# Fitting a helical minibinder to a PD(D/E)XK endonuclease domain

The site on this PD(D/E)XK endonuclease domain-containing protein from Pseudomonadota posed a problem of mixed chemistry. Acidic and basic side chains, serine hydroxyls and small hydrophobic patches lay across loops, strands and helices, and an 88-residue minibinder had to complement them together. All structures and outcomes here were computed rather than measured, and may be mistaken.

Target sequence: MEFIGKFGEHFVLAELLRRNIESYLAIKSNQENYDITVVLKDLVVKRLQVKSTNLQNDSTNNATDITDKGYDYLVLVVVDVGETKTYIMTKSEVDHIRDNKSKLYVSQKSKEKGCYVVRPSFESHLERWDKIVRT

Starting binder: NLSLEEKRRIRRRRAANLLREAEEDIAEILAEGGGASAEEKEEAIEFQRQQMDGLVEQAVRVGDPAFEAEVRRRARLSLRRLRRLRSQ

In the starting model, the binder's first helix ran from target V81 and D80 toward target S107 and S110, while its second helix met target Y105, P120 and E123. Each mutant carried substitutions in the binder and was compared with the incumbent, the best design up to that point.

## 1. R14→Q and E28→I

The R14→Q, E28→I mutant was predicted to lose affinity. On the first helix, binder R14 had formed a salt bridge with target D80, packed against target L55 and hydrogen-bonded to the backbone of target N57. Binder E28 had rested on target S107. The mutant could not be placed reliably, so its contacts were unknown.

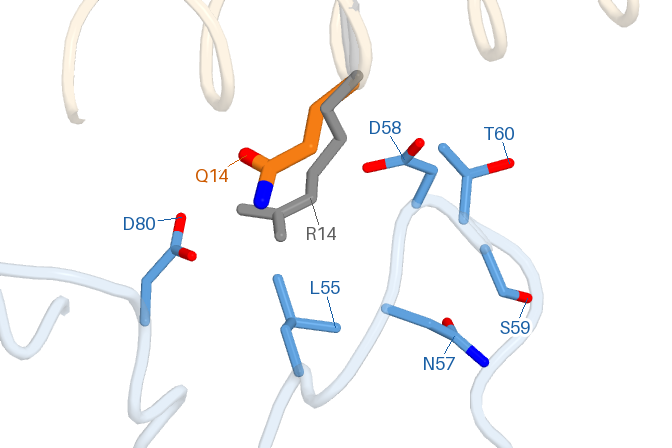
R14→Q overlaid on the earlier pose near target L55, N57 and D80, with the old side chain gray, the new one orange and target residues blue. Here and below, any dashes link polar atoms that lie close in one sampled model; the description keeps to bonds found in a majority of the models.

## 2. R14→N, E21→Q and E43→Q

Our model suggested that R14→N, E21→Q and E43→Q together hindered recognition of the target. Binder E21 and E43 had only grazed target T60 and Y105, respectively. Losing the arginine's salt bridge was therefore a plausible cause, although no dependable pose emerged and the substitutions were not separated.

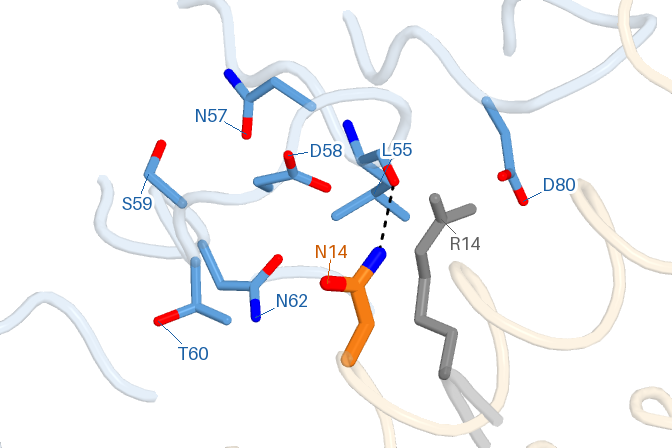
R14→N beside target L55, N57 and D80.

## 3. R11→Y, E21→H and E28→Q

With R11→Y, E21→H and E28→Q, predicted binding suffered. Binder R11, on the first helix, had paired with target E83 and hydrogen-bonded to the backbone of target V81. Tyrosine could not preserve that charge pair, but three changes and an uncertain pose left the cause open.

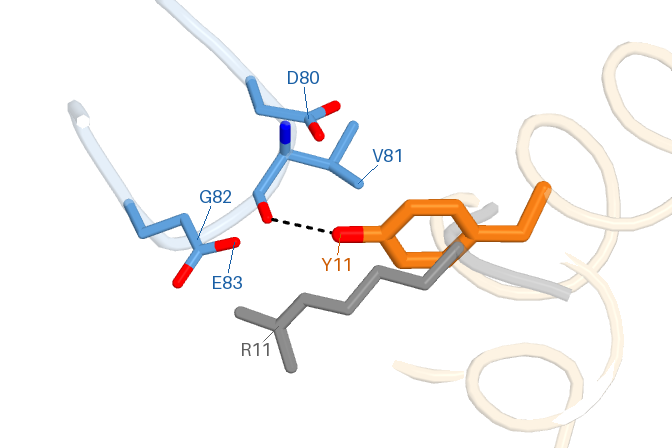
R11→Y with target D80, V81, G82 and E83.

## 4. R14→Q

The complex with the R14→Q mutant was modelled as less tight than the incumbent's, and its geometry was unresolved. This substitution was thus harmful even without E28→I. Glutamine could still donate hydrogen bonds, but probably lacked the reach and positive charge to engage target D80.

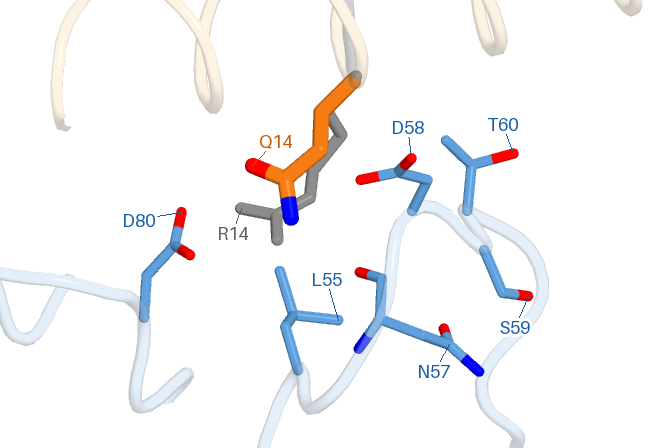
R14→Q laid onto the earlier pose, with target L55, N57 and D80.

## 5. K7→A, E21→M and E43→K

The computed outcome of K7→A, E21→M and E43→K was a loss of target engagement. Binder K7 had lain against target G82, and the two glutamates had made only glancing contacts. With no reliable pose, those modest interactions did not explain the loss. The starting design remained the incumbent.

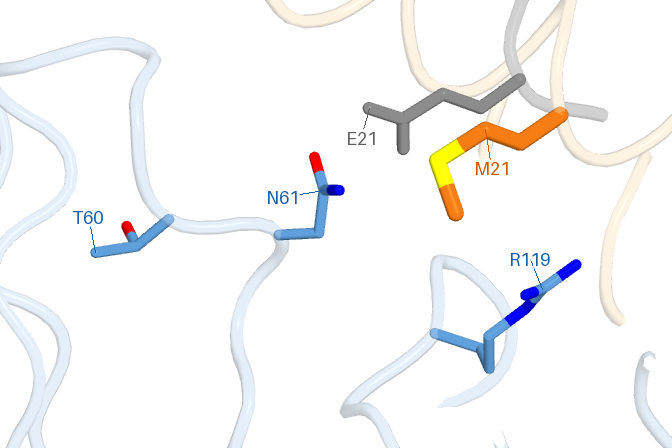
E21→M near target T60, N61 and R119.

## 6. K7→Q, K41→I and E43→Q

In predicted binding, the K7→Q, K41→I, E43→Q mutant was greatly improved, and it became the incumbent. On the second helix, binder Q43 packed against target K103, where E43 had merely brushed target Y105, and binder F47 gained contact with target R119. Binder Q7 only skimmed target V81 and G82, and binder position 41 had no persistent contact before or after. Better seating of the second helix may have contributed, but no single substitution could be credited.

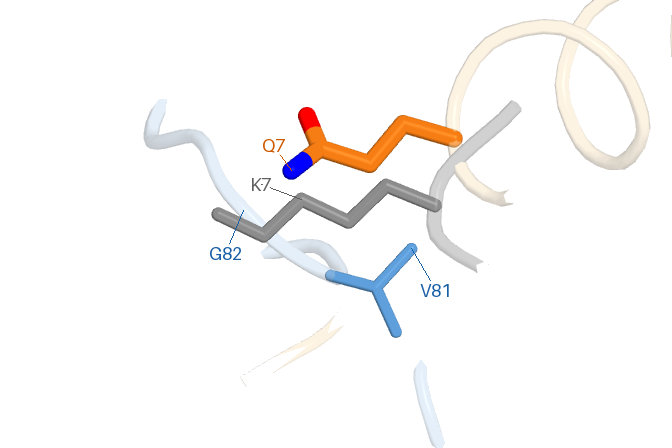
K7→Q beside target V81 and G82.

## 7. R14→H and Q43→M

The R14→H, Q43→M mutant lost a great deal of predicted affinity. In the incumbent, binder R14 had paired with target D80 and binder Q43 had leaned on target K103. No trustworthy pose was found. Short, mostly neutral histidine seemed a poor partner for the aspartate, although methionine could have shared the blame.

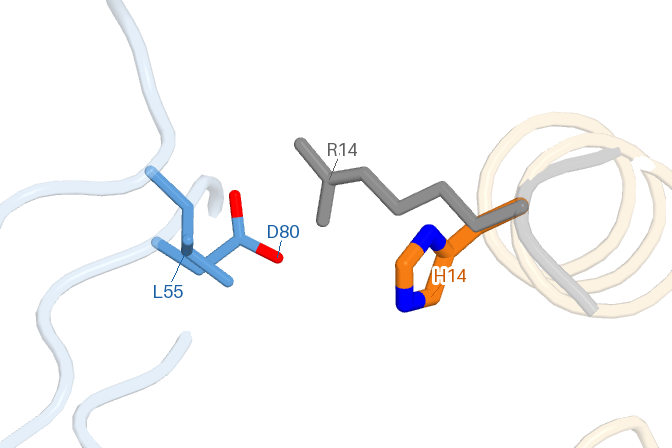
R14→H superimposed on the earlier pose, with target L55 and D80.

## 8. R11→H and F47→Y

Our model suggested that R11→H with F47→Y enhanced recognition, and both were carried forward. Binder position 11 exchanged its salt bridge to target E83 for packing and a backbone hydrogen bond at target V81. On the second helix, binder F47 had contacted target L104, V106 and R119, whereas Y47 settled against target Y105. Rings bearing polar groups may have suited these partly polar surfaces, though their separate contributions were unknown.

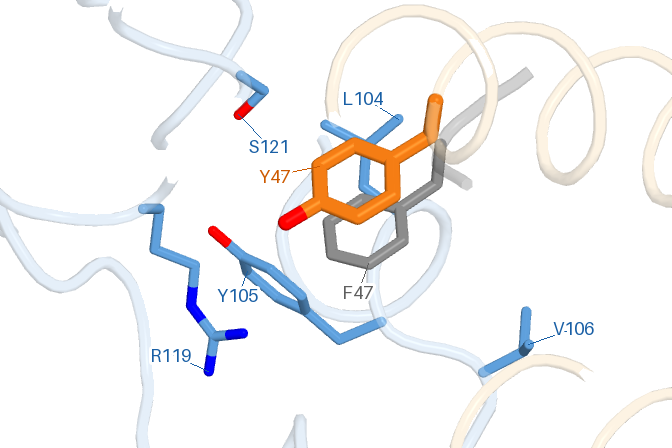
F47→Y among target L104, Y105, V106, R119 and S121.

## 9. E21→Q

With E21→Q, modelled binding suffered. In this incumbent, binder E21 formed a salt bridge with target K113, while glutamine only grazed target S110 and K113. The bridge from binder E24 to target K109 also disappeared, binder I29 shifted from target V106 to L104, and binder A44 picked up that same leucine. Since the side chain's size hardly changed, the lost negative charge was the likely cause.

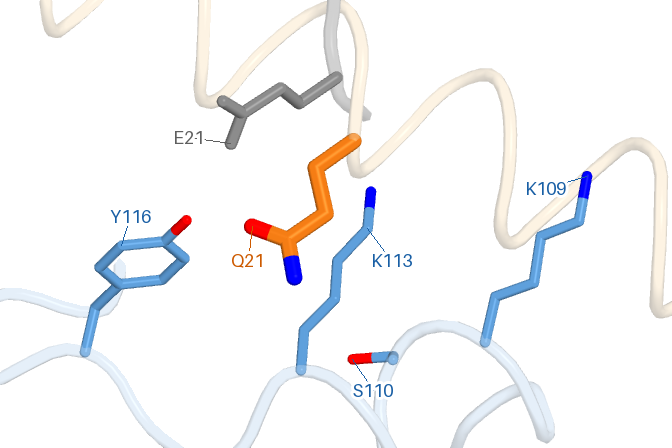
E21→Q with target K109, S110, K113 and Y116.

## 10. L2→Y

The L2→Y mutant was predicted to bind the target more tightly than the incumbent, and replaced it. In the binder's N-terminal loop, leucine had scarcely reached target V81, whereas tyrosine packed against it. The larger ring presumably covered more of this hydrophobic side chain.

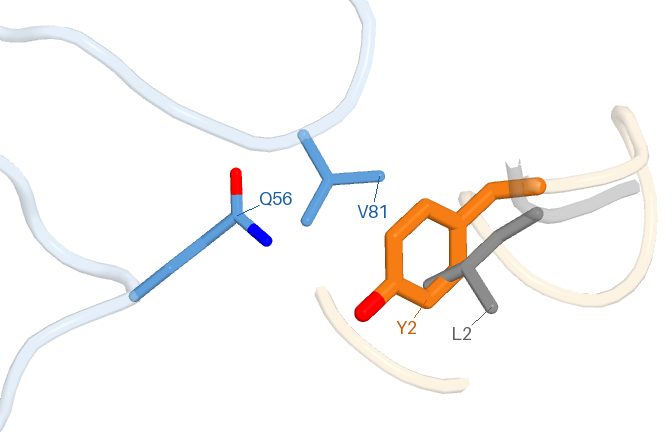
L2→Y beside target Q56 and V81.

## 11. H11→M and L18→A

For predicted engagement, the outcome of H11→M and L18→A was a large loss. Binder H11 had hydrogen-bonded to the backbone of target V81 and rested on target E83, but methionine held no lasting contact. Shortening binder L18 left only a faint touch on target P120, and binder R14 slipped off target L55. The first helix appeared to lose both polar and hydrophobic support, with neither substitution isolated.

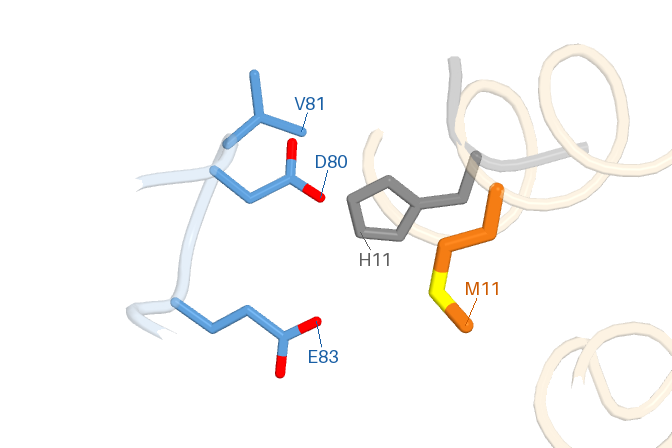
H11→M with target D80, V81 and E83.

## 12. R14→H

In computed binding, the R14→H mutant was severely impaired. Binder R14 had lain against target L55 while pairing with target D80, and the mutant had no well-defined pose. Histidine therefore did harm without Q43→M, probably because it offered neither arginine's length nor its dependable charge.

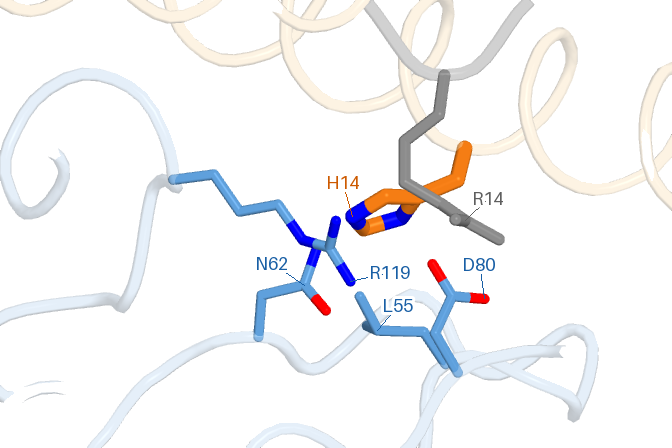
R14→H near target L55, N62, D80 and R119.

## 13. R14→Y

The R14→Y mutant was expected to lose much of its affinity, and could not be positioned with confidence. Tyrosine offered a surface for target L55 and a hydroxyl for target D80, but bulk and hydrogen bonding apparently could not replace the salt bridge.

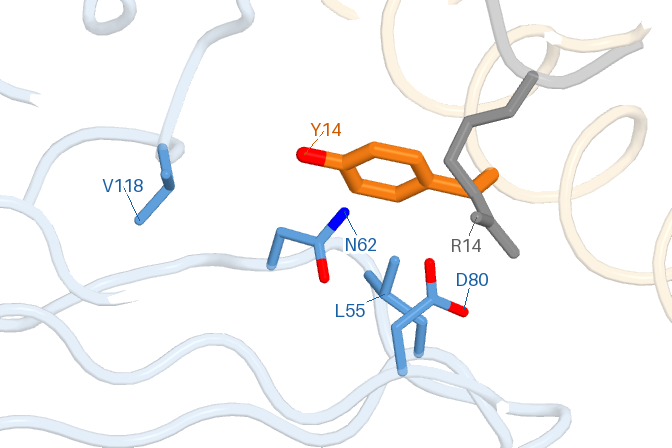
R14→Y near target L55, N62, D80 and V118.

## 14. Q7→E and D25→N

Our model suggested that Q7→E with D25→N strongly hindered recognition. Binder Q7 had packed against target V81, and binder D25 had hydrogen-bonded to target S107 and S110. Asparagine may have been a weaker acceptor for those serines, or glutamate may have been repelled near target D80 and E83. The mutant gave no settled pose, and the two explanations could not be separated.

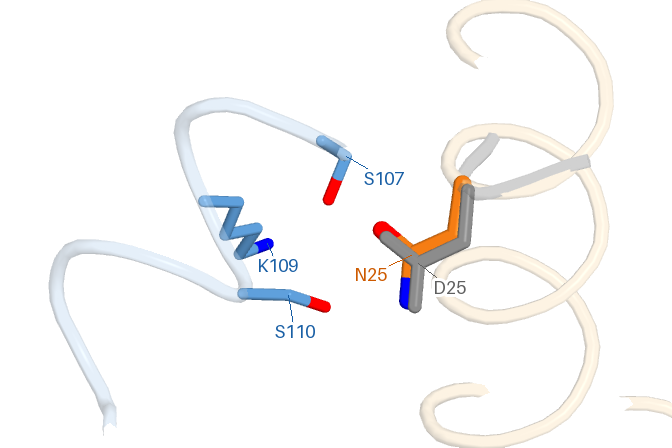
D25→N overlaid on the earlier pose, with target S107, K109 and S110.

## 15. Y47→H and E57→D

With Y47→H and E57→D, predicted binding weakened. Binder Y47 had spanned target L104, Y105 and S121, of which histidine kept only Y105. Binder D57 hardly reached target E123, easing a close approach of like charges. Contacts also formed from binder R13, E28 and A44 to target D58, S107 and L104, respectively. Reduced aromatic coverage may have outweighed these apparent gains, though neither substitution was tested alone.

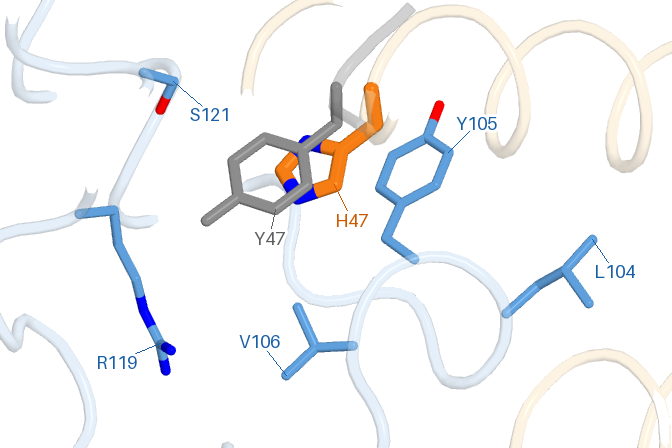
Y47→H among target L104, Y105, V106, R119 and S121.

## 16. R61→Q

The complex with the R61→Q mutant was computed to be less tight than the incumbent's. Binder R61, on the second helix, had formed a salt bridge with target E123 while lying close to the positive target K85. Glutamine hydrogen-bonded to both. The salt bridge was apparently worth more than those bonds and the relief from repulsion.

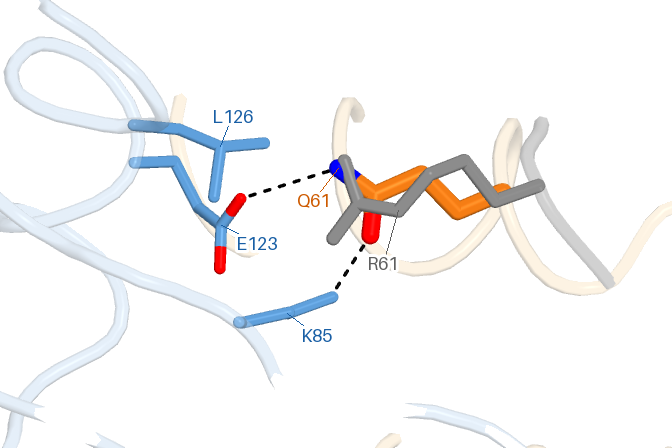
R61→Q with target K85, E123 and L126.

## 17. R14→V

The predicted outcome of R14→V was a large loss of engagement, with no credible pose. Short, uncharged valine could not reproduce arginine's link to target D80, and its branching may also have disfavored the helix. As with the other replacements here, the missing long cation was the simplest explanation.

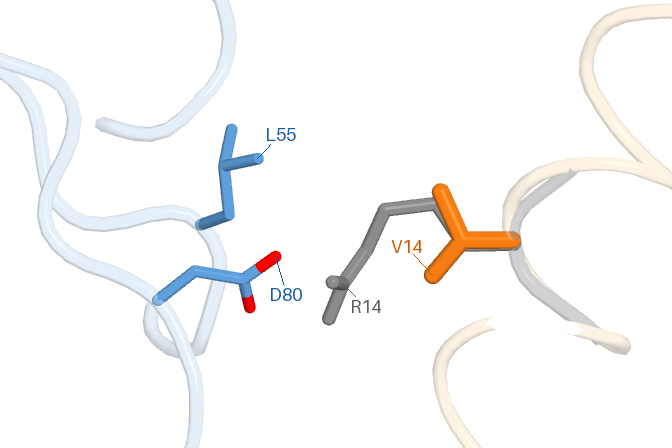
R14→V laid onto the earlier pose, with target L55 and D80.

## The resulting design and the target's preferences

The best design was mutant 10, which carried L2→Y, K7→Q, R11→H, K41→I, E43→Q and F47→Y. It was predicted to bind far better than the start, and its interface was modelled with confidence.

Final binder: NYSLEEQRRIHRRRAANLLREAEEDIAEILAEGGGASAEEIEQAIEYQRQQMDGLVEQAVRVGDPAFEAEVRRRARLSLRRLRRLRSQ

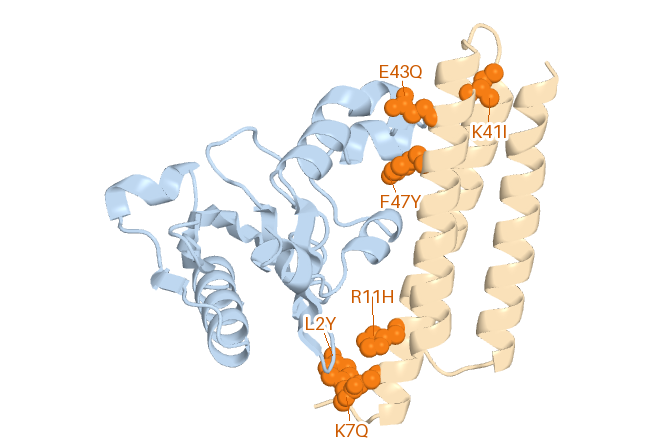
The whole final complex, with the target pale blue, the binder pale orange and side chains that differ from the start as orange spheres.

Above all, the predictions favored arginine at binder position 14, lying against target L55 and pairing with target D80. Around target V81, they favored tyrosine at binder position 2, accompanied by binder Q7, I10 and a hydrogen-bonding H11. Further along the first helix, the preferred design had a hydrophobic L18 on target P120, an acidic E21 for target K113 and an acidic D25 for target S107 and S110.

On the second helix, the predictions favored a broad aromatic at position 47 over target L104 and Y105, and arginine at 61 for target E123. Binder Q51 and Q58 supplied hydrogen bonds to target S121 and E123 but were never varied. Support for binder positions 7, 11, 18, 25, 41, 43 and 47 came only from combined substitutions and was less certain.

The predictions argued against neutralizing the salt-bridging binder residues R14, E21 and R61, even with an amide capable of hydrogen bonding. More tentatively, they disfavored shrinking binder positions 18 and 47 or weakening the hydrogen bonds at 11 and 25.